User: The target is nucleoside 2-deoxyribosyltransferase, an enzyme that moves deoxyribose between nucleobases; the chain shown may be one domain of it. The binder is a nanobody.
Target sequence: MSGFNFNDGSKKMIMVCGATTYDDPFGWQEDVSDEYPDYDFINPYQIGDDVDDPYDNPDEIMEPVVDKMKDVDGLLVSWQDDAFLVGAVVYMYEAFKRDIPIVIWYQGKRDKMQIPLSWMMHSYHSDRDTAIRVLLARLGDKSVLVDEI
Starting binder sequence: QVQLVESGGGLVQAGGSLRLSCAASGNIYDLRIMGWYRQTPGSQRELVATIVSGKRRYAGNTNYVDSVKGRFTISGDNAKNTVYLQMSSLKPEDTAVYYCNLANIDIGKLTEYDYWGQGTQVTVSS

Folding the sequences together gives this model.
């Protein structure tokens, strides 16, 4: 059977969130977008208008992203052991309520995985490419799987 | 290692309805894609409909070939490892052998292992 069998014509949207560091938190998203051009990858900072004082205007930061989750088909979360990513947890819960597939690219130890993450996620993987391909397979895309030789 | 039991085929007049069932047993993975393909003599098997299935927080993503959209509906019962194809507004062009497929997805290796049913004949008379 040939590779890709997802043929409804629409381009699926993947929200990426979380980060392992603050130096370049979404730099890896550009690489992923280049590798998987049939999908739209977005991050929270690409949604809504610029806000002069985000701490005085939290609604203008958070509400557009939460509302955008209505259009999201899959959620990819980058998470490391000591990360404090409250925003990502909010987005995970919005995806969870909508039955949107959630996969975590997890760069921590198994015994450090927090209960809310385990509750909401579908799976976690230490390898980024594996996490992405599993997420896309959960959307029905078999073309991202490895062919047998 | 996976057995697929199909049922529900037969002869029906154009405009009629049929419901196909496929029950899976054996070593079924947490992530799998199940569905229906069809084949006429002298042609390749054609995808009809698929549904993503799984044990945890099942989203149920579906895919259909254009020619059946709006007429066929795939659904699943995860507790029974069973998928259904509800076929409505049947046309003579839908006449084919319908095969159930289960693709076990090994998320560790990123590989799929396909299993096929024996096929069931659907014949739509004019």
């Amino acid at each position: 059977m040939s590779g890709f069998n997802f043929n409804d014509g629409s381009k699926k949207m993947i929200m990426v969130c979380g980060a392992t560091t603050y130096d370049d938190p979404f730099g890896w998203q550009e690489d992923v977008s280049d590798e998987y051009p049939d999908y739209d990858f977005i991050n929270p900072y690409q949604i809504g208008d610029d806000v002069d004082d985000p701490y005085d205007n939290p609604d203008e930061i958070m509400e557009p992203v939460v509302d955008k989750m209505k259009d999201v088909d899959g959620l990819l979360v980058s998470w490391q052991d000591d990360a404090f990513l409250v925003g990502a947890v909010v987005y995970m819960y919005e995806a969870f309520k909508r039955d949107i597939p959630i996969v975590i690219w997890y760069q921590g130890k198994r015994d450090k995985m927090q209960i809310p993450l385990s509750w909401m996620m579908h799976s976690y993987h230490s390898d980024r490419d594996t996490a992405i391909r599993v997420l896309l397979a959960r959307l029905g895309d078999k073309s991202v799987l490895v062919d047998e030789i | 290692q996976v057995q697929l039991v199909e049922s529900g085929g037969g002869l029906v007049q154009a405009g009629g309805s049929l419901r196909l069932s496929c029950a899976a047993s054996g070593n079924i993975y947490d992530l799998r894609i199940m569905g229906w393909y069809r084949q006429t003599p002298g042609s390749q098997r054609e995808l009809v409909a698929t549904i993503v299935s799984g044990k945890r927080r099942y989203a149920g993503n579906t895919n259909y070939v254009d020619s059946v959209k709006g007429r066929f509906t795939i659904s699943g019962d995860n507790a029974k490892n069973t998928v259904y194809l509800q076929m409505s507004s049947l046309k003579p062009e839908d006449t084919a052998v319908y095969y159930c497929n289960l693709a076990n997805i090994d998320i560790g290796k990123l590989t799929e292992y396909d299993y096929w049913g024996q096929g069931t004949q659907v014949t739509v008379s004019s």
How does the starting design sit on the target?

Advisor: Residues are counted straight along each chain, not by an antibody scheme. The structures here are computed, and so is every change in binding; none of it is measured. In the starting model, all three binder loops take part. From CDR1, the binder's Asp30 forms a salt bridge with target Arg138, Leu31 lies against the same arginine, and Ile33 rests on target Gly140 and Lys142. In CDR2, Val52 also meets Arg138, while Arg56 and Arg57 reach the target stretch from Ser118 to His122. CDR3 covers target Leu145 with Ile105, His125 and Val134 with Ile107, and Thr130 and Arg133 with Leu110. Its Glu112 and Asp114 both form salt bridges with target Lys142.

User: Round one is p.Ile105Lys, in CDR3. What verdict would you give it for binding the target?

Advisor: Ile105 packs against target Leu145, a greasy contact. The verdict is unfavourable: predicted binding drops sharply, and the starting design stays the current lead. The model finds no dependable placement for the variant, so its new contacts can't be read. A likely reason is that lysine puts a charge where an oily side chain met an oily partner.

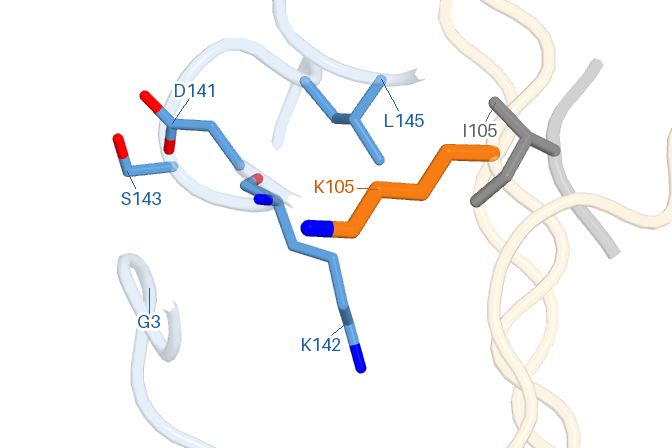
Close-up of p.Ile105Lys laid onto the earlier design's pose, old side chain gray, new one orange and target residues blue, including Leu145 and Lys142. Dashes in these pictures mark polar contacts in a single prediction; the description keeps to bonds found in a majority of the models.

User: Next is p.Glu112Leu, also in CDR3. Would this variant be preferred over the current lead for engaging the target?

Advisor: Glu112 has a salt bridge with target Lys142 and also touches Leu145. Yes, the variant is predicted to bind better, and it becomes the current lead. Leu112 now packs on Lys142, Leu145 and Asp147, and its backbone hydrogen-bonds with Val146 and Glu148. Elsewhere, the binder's Tyr37 and Asn101 gain hydrogen bonds to Lys142, while Ile107 loses its contact with His125. The gain probably reflects an oily side chain suiting Leu145; Asp114 still offers Lys142 a negative partner.

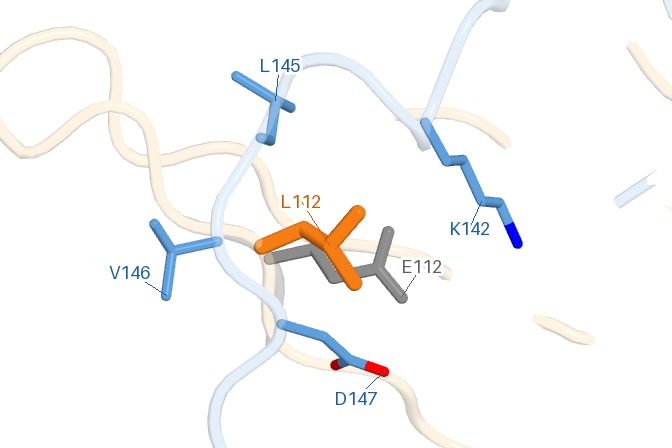
Close-up of p.Glu112Leu beside target residues Lys142, Leu145, Val146 and Asp147.

User: Now a double substitution, p.Ile33Arg + p.Ile105Leu, in CDR1 and CDR3. Is binding better after it, or not?

Advisor: Ile33 rests on target Gly140 and Lys142, and Ile105 on Leu145. Not better: binding is predicted to be far worse, so the Leu112 design remains the current lead. Neither new side chain can be placed with confidence. Arginine near the positively charged Lys142 is a plausible culprit, but the two substitutions come together, so the blame can't be assigned.

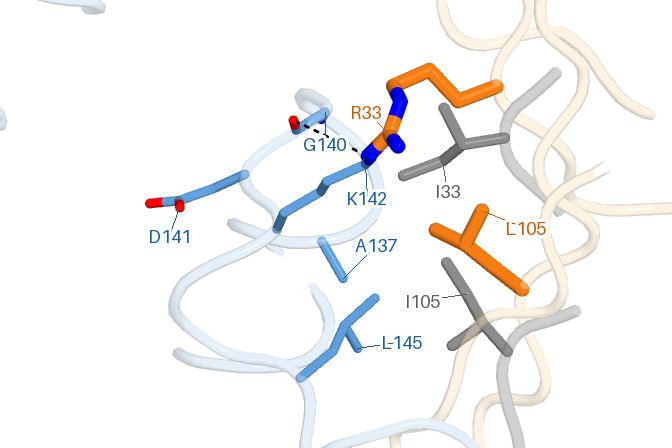
Close-up of p.Ile33Arg + p.Ile105Leu with target residues Ala137, Gly140, Asp141, Lys142 and Leu145.

User: What about p.Leu31Gln in CDR1? Would it be a stronger or a weaker candidate?

Advisor: Leu31 lies on target Arg138. The variant is predicted to be weaker, though not drastically, and the current lead is unchanged. Gln31 makes only slight contact with Arg138. Val52 loses its hold on that arginine too, and Arg56 and Arg57 each lose a hydrogen bond, despite new contacts from Lys69 and Ile107. Glutamine is more polar than leucine, which may make it a poorer cover here.

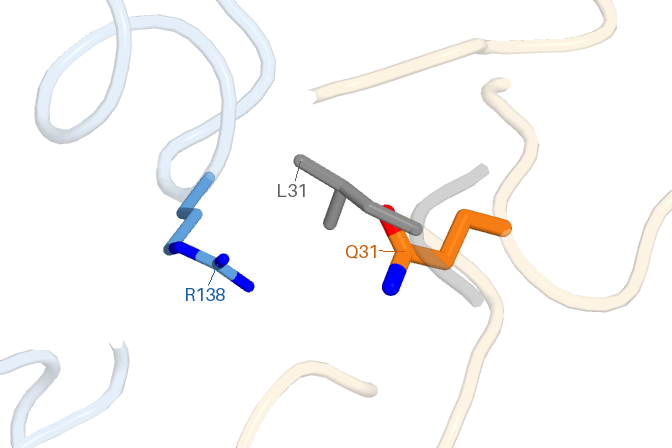
Close-up of p.Leu31Gln beside target residue Arg138.

User: Another pair: p.Ile33Lys + p.Val52Glu, in CDR1 and CDR2. What verdict does it get?

Advisor: Ile33 sits on target Gly140 and Lys142, and Val52 on Arg138. Unfavourable, and heavily so: predicted binding falls a long way, and the current lead holds. Again there is no trustworthy pose to read. Lys33 would bring like charge towards Lys142, whereas Glu52 would bring opposite charge towards Arg138, so charge alone doesn't settle which substitution does the harm.

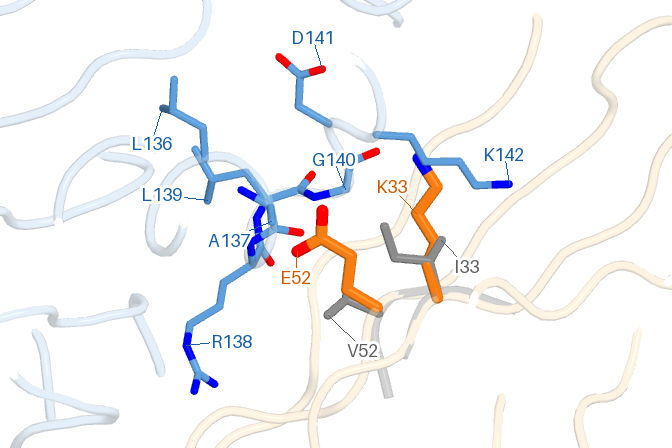
Close-up of p.Ile33Lys + p.Val52Glu laid onto the earlier design's pose, with target residues including Arg138, Gly140 and Lys142.

User: Then p.Ala103Trp + p.Asp114Tyr, both in CDR3. Would this be preferred over the current lead?

Advisor: Ala103 packs on target Lys142. Asp114 has a salt bridge with that lysine, though it also lies near Asp147, which carries the same charge. No, the current lead is predicted to bind far better and stays in place. The variant has no reliable pose. Losing the negative charge opposite Lys142 and adding bulk at 103 could each hurt; the pair doesn't separate them.

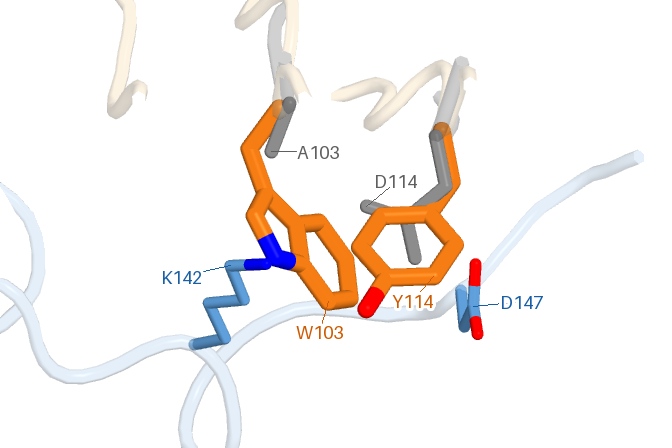
Close-up of p.Ala103Trp + p.Asp114Tyr laid onto the earlier design's pose, near target residues Lys142 and Asp147.

User: Consider p.Val52Phe alone, in CDR2. Is binding better, or not?

Advisor: Val52 makes a small oily contact with target Arg138. It's not better; the prediction is much worse, and the current lead carries on. The model can't settle Phe52 at the interface. Since phenylalanine is also oily, its greater size is the likelier problem.

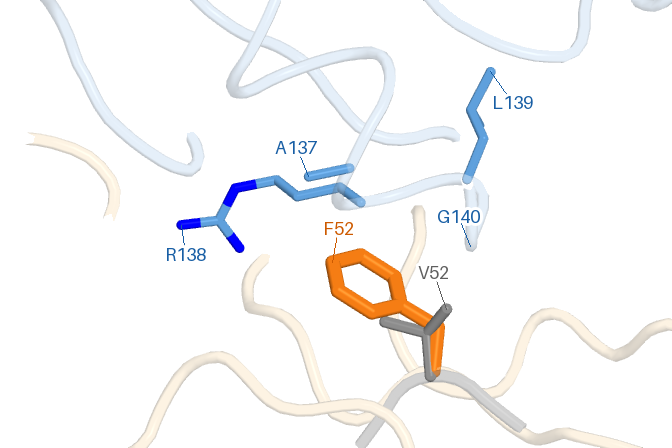
Close-up of p.Val52Phe laid onto the earlier design's pose, near target residues Ala137, Arg138, Leu139 and Gly140.

User: And p.Arg57Met, also in CDR2: a stronger or a weaker candidate?

Advisor: Arg57 packs on target Phe96 and Met120, and hydrogen-bonds to Trp119 and His122. Neither: the variant is predicted to be about equivalent, so the current lead is kept. Met57 only grazes Asp99, but neighbouring Arg56 picks up contact with His122 and hydrogen bonds to it and to the backbone of Met120. Those gains may offset what Arg57 gave.

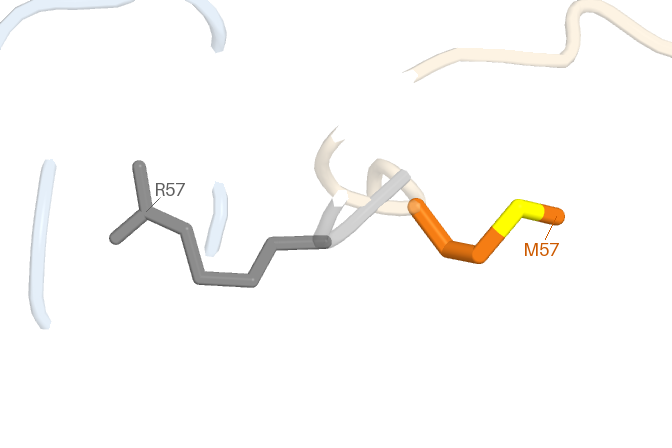
Close-up of p.Arg57Met with the old binder laid onto the new pose; no target residue is close enough to be drawn.

User: The next round joins p.Ile28Leu in CDR1 to p.Tyr113Lys in CDR3. What's the verdict?

Advisor: Ile28 has no steady target contact, while Tyr113 packs on target Glu148. Favourable: predicted binding goes up, and the double variant becomes the current lead. Leu28 still touches nothing steadily, and Lys113 meets Glu148 only lightly. Lysine's positive charge near a glutamate may help, but neither substitution is tested alone, so the credit stays shared.

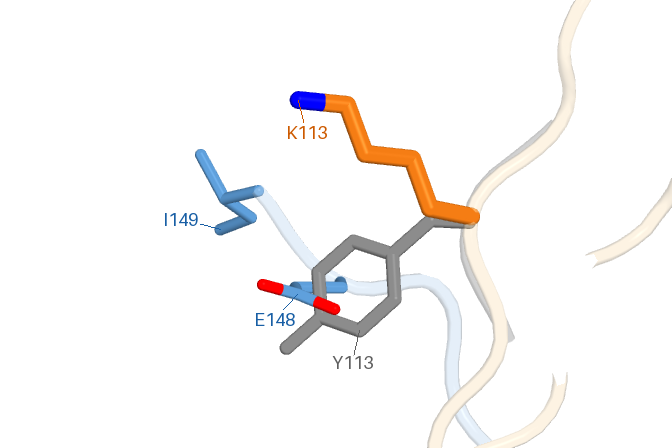
Close-up of p.Tyr113Lys, from the round that also carries p.Ile28Leu, near target residues Glu148 and Ile149.

User: Now p.Arg56Lys in CDR2. Would it be preferred over the current lead?

Advisor: Arg56 hydrogen-bonds to the backbone of target Ser118, Trp119 and Met121. No, and the current lead isn't preferred either: the two are predicted to bind about equally, so the lead stays. Lys56 makes only faint contact with His122 and Arg138. It keeps the positive charge, which may be part of why the visible loss of hydrogen bonds costs so little.

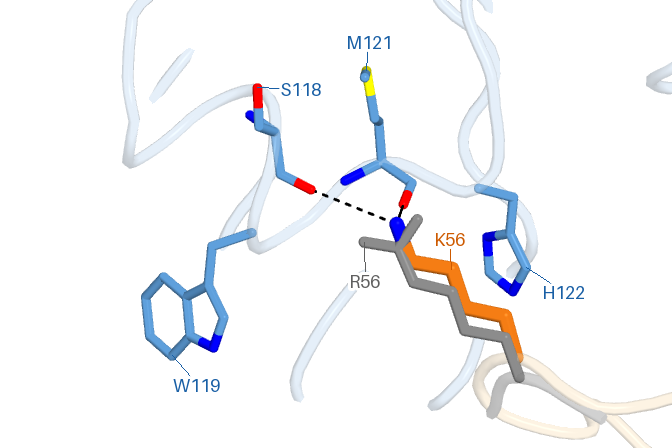
Close-up of p.Arg56Lys beside target residues Ser118, Trp119, Met121 and His122.

User: Back to position 57 with p.Arg57Gly. Is binding better after that?

Advisor: In this lead, Arg57 packs on target Phe96 and Met120 and hydrogen-bonds to the backbone of Met120 and Met121. Better, yes, by prediction, and the glycine variant is the new current lead. Gly57 itself has no steady contact. Nearby, the backbone of Ser53 gains a hydrogen bond to Arg138, Lys55 packs on His122 and Lys113 on Glu148, though Arg56 loses its bond to Ser118. With methionine also tolerated here, the large arginine looks dispensable, but the contacts don't fully explain an actual gain.

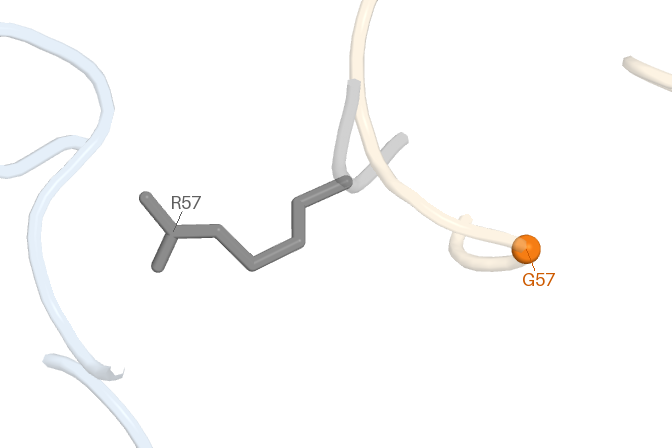
Close-up of p.Arg57Gly with the old binder laid onto the new pose; no target residue is close enough to be drawn.

User: Next, p.Gly108Lys in CDR3. Stronger or weaker?

Advisor: Gly108 has no steady contact with the target. Neither; the variant is expected to bind about the same, and the current lead remains. Lys108 doesn't reach the target steadily either, which fits the flat result. The only noted change is that Lys113 stops packing on Glu148.

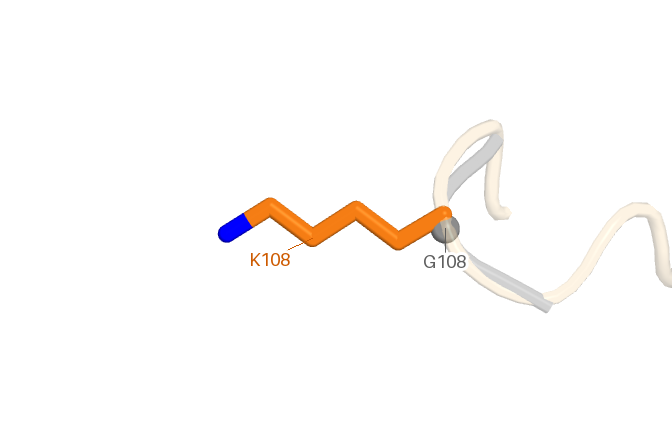
Close-up of p.Gly108Lys; no target residue is close enough to be drawn.

User: What verdict would you give p.Ile105Val, in CDR3?

Advisor: Ile105 packs on target Leu145. Neutral: predicted binding is flat, and the current lead is retained. Val105 keeps the Leu145 contact, and Tyr37 gains a hydrogen bond to Lys142. Valine is slightly smaller but just as oily, so the position probably accepts either.

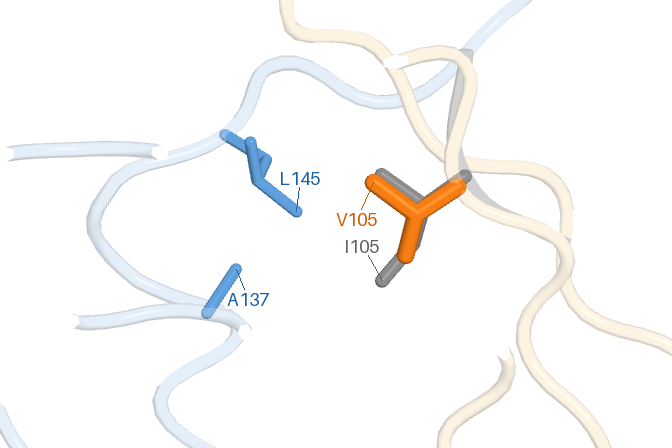
Close-up of p.Ile105Val near target residues Ala137 and Leu145.

User: And p.Leu110Pro, in the same loop? Would it be preferred over the current lead?

Advisor: Leu110 packs on target Thr130, Arg133 and Leu145, and shares a backbone hydrogen bond with Val146. Yes, it is predicted to bind better, and it takes over as the current lead. Pro110 keeps Thr130 and Leu145 but loses Arg133 and the bond to Val146, while Tyr37 gains a hydrogen bond to Lys142. On balance, these contacts don't clearly account for the improvement.

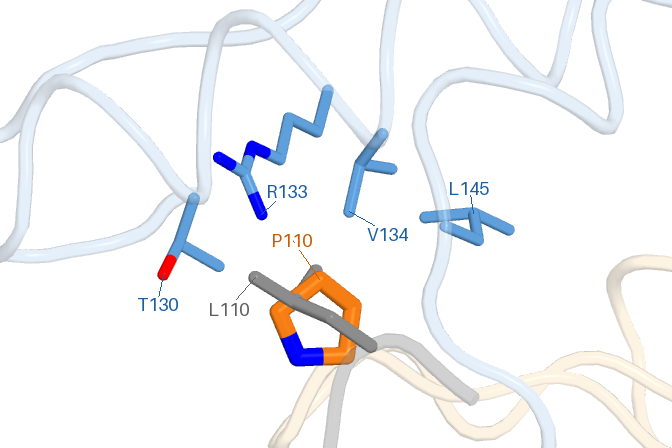
Close-up of p.Leu110Pro beside target residues Thr130, Arg133, Val134 and Leu145.

User: Position 31 again, now p.Leu31Tyr. Is binding better, or not?

Advisor: Leu31 packs on target Arg138. Not better; it's predicted to be far worse, and the Pro110 design stays the current lead. Tyr31 still packs on Arg138, so the listed contacts don't explain the drop. Tyrosine's larger size may be poorly accommodated.

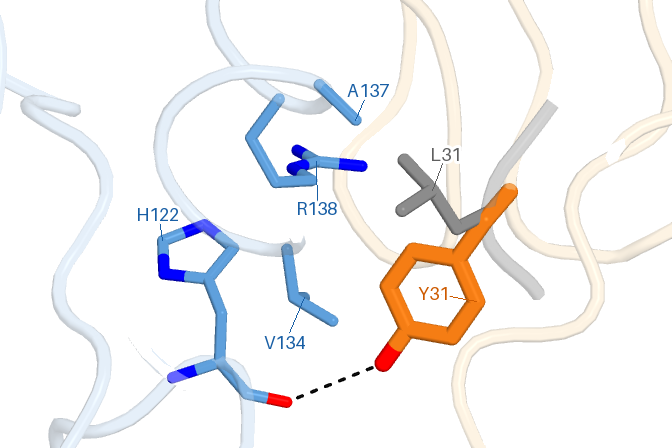
Close-up of p.Leu31Tyr near target residues His122, Val134, Ala137 and Arg138.

User: Which design comes out best, and what does this target want from a binder?

Advisor: The best is the Pro110 design, which carries Leu28, Gly57, Pro110, Leu112 and Lys113 and is predicted to bind far better than the start.
Best binder sequence: QVQLVESGGGLVQAGGSLRLSCAASGNLYDLRIMGWYRQTPGSQRELVATIVSGKRGYAGNTNYVDSVKGRFTISGDNAKNTVYLQMSSLKPEDTAVYYCNLANIDIGKPTLKDYWGQGTQVTVSS

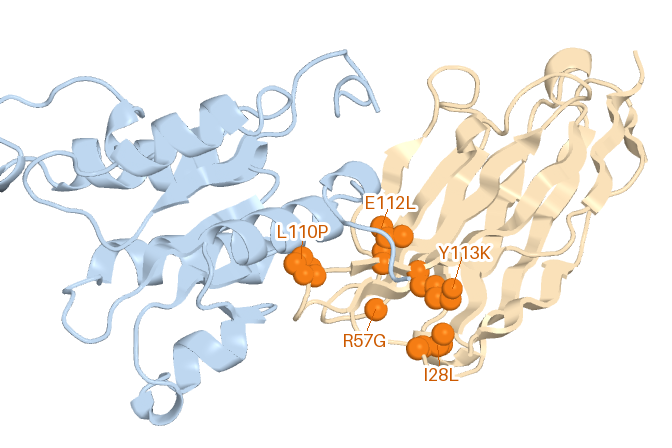
The whole final complex, target pale blue and binder pale orange, with the side chains that differ from the start as orange spheres.

The predictions favor a compact, oily centre ringed by well-placed charge. At 105, keep isoleucine or valine against target Leu145 and avoid lysine; leucine is untested alone. At 112, leucine is favored over glutamate. At 31, leucine is the best of the three residues tried on Arg138, ahead of glutamine and well ahead of tyrosine. At 52, keep valine and avoid phenylalanine's bulk. Keeping isoleucine at 33 looks prudent, since both variants with a positive charge there fare badly, though each carries a second substitution. Keeping Asp114 opposite Lys142, and small Ala103 beside it, is equally sensible but just as unproven.

Elsewhere there is more freedom. Position 57 doesn't need arginine, and glycine is favored; 56 accepts arginine or lysine; 108 accepts glycine or lysine. Proline is favored at 110 for reasons the contacts leave open, and Lys113 comes recommended only together with Leu28. A broader lesson is that a visible contact isn't always worth keeping: losing those of Arg57 costs nothing in the predictions, while Tyr31 keeps its contact and still does badly.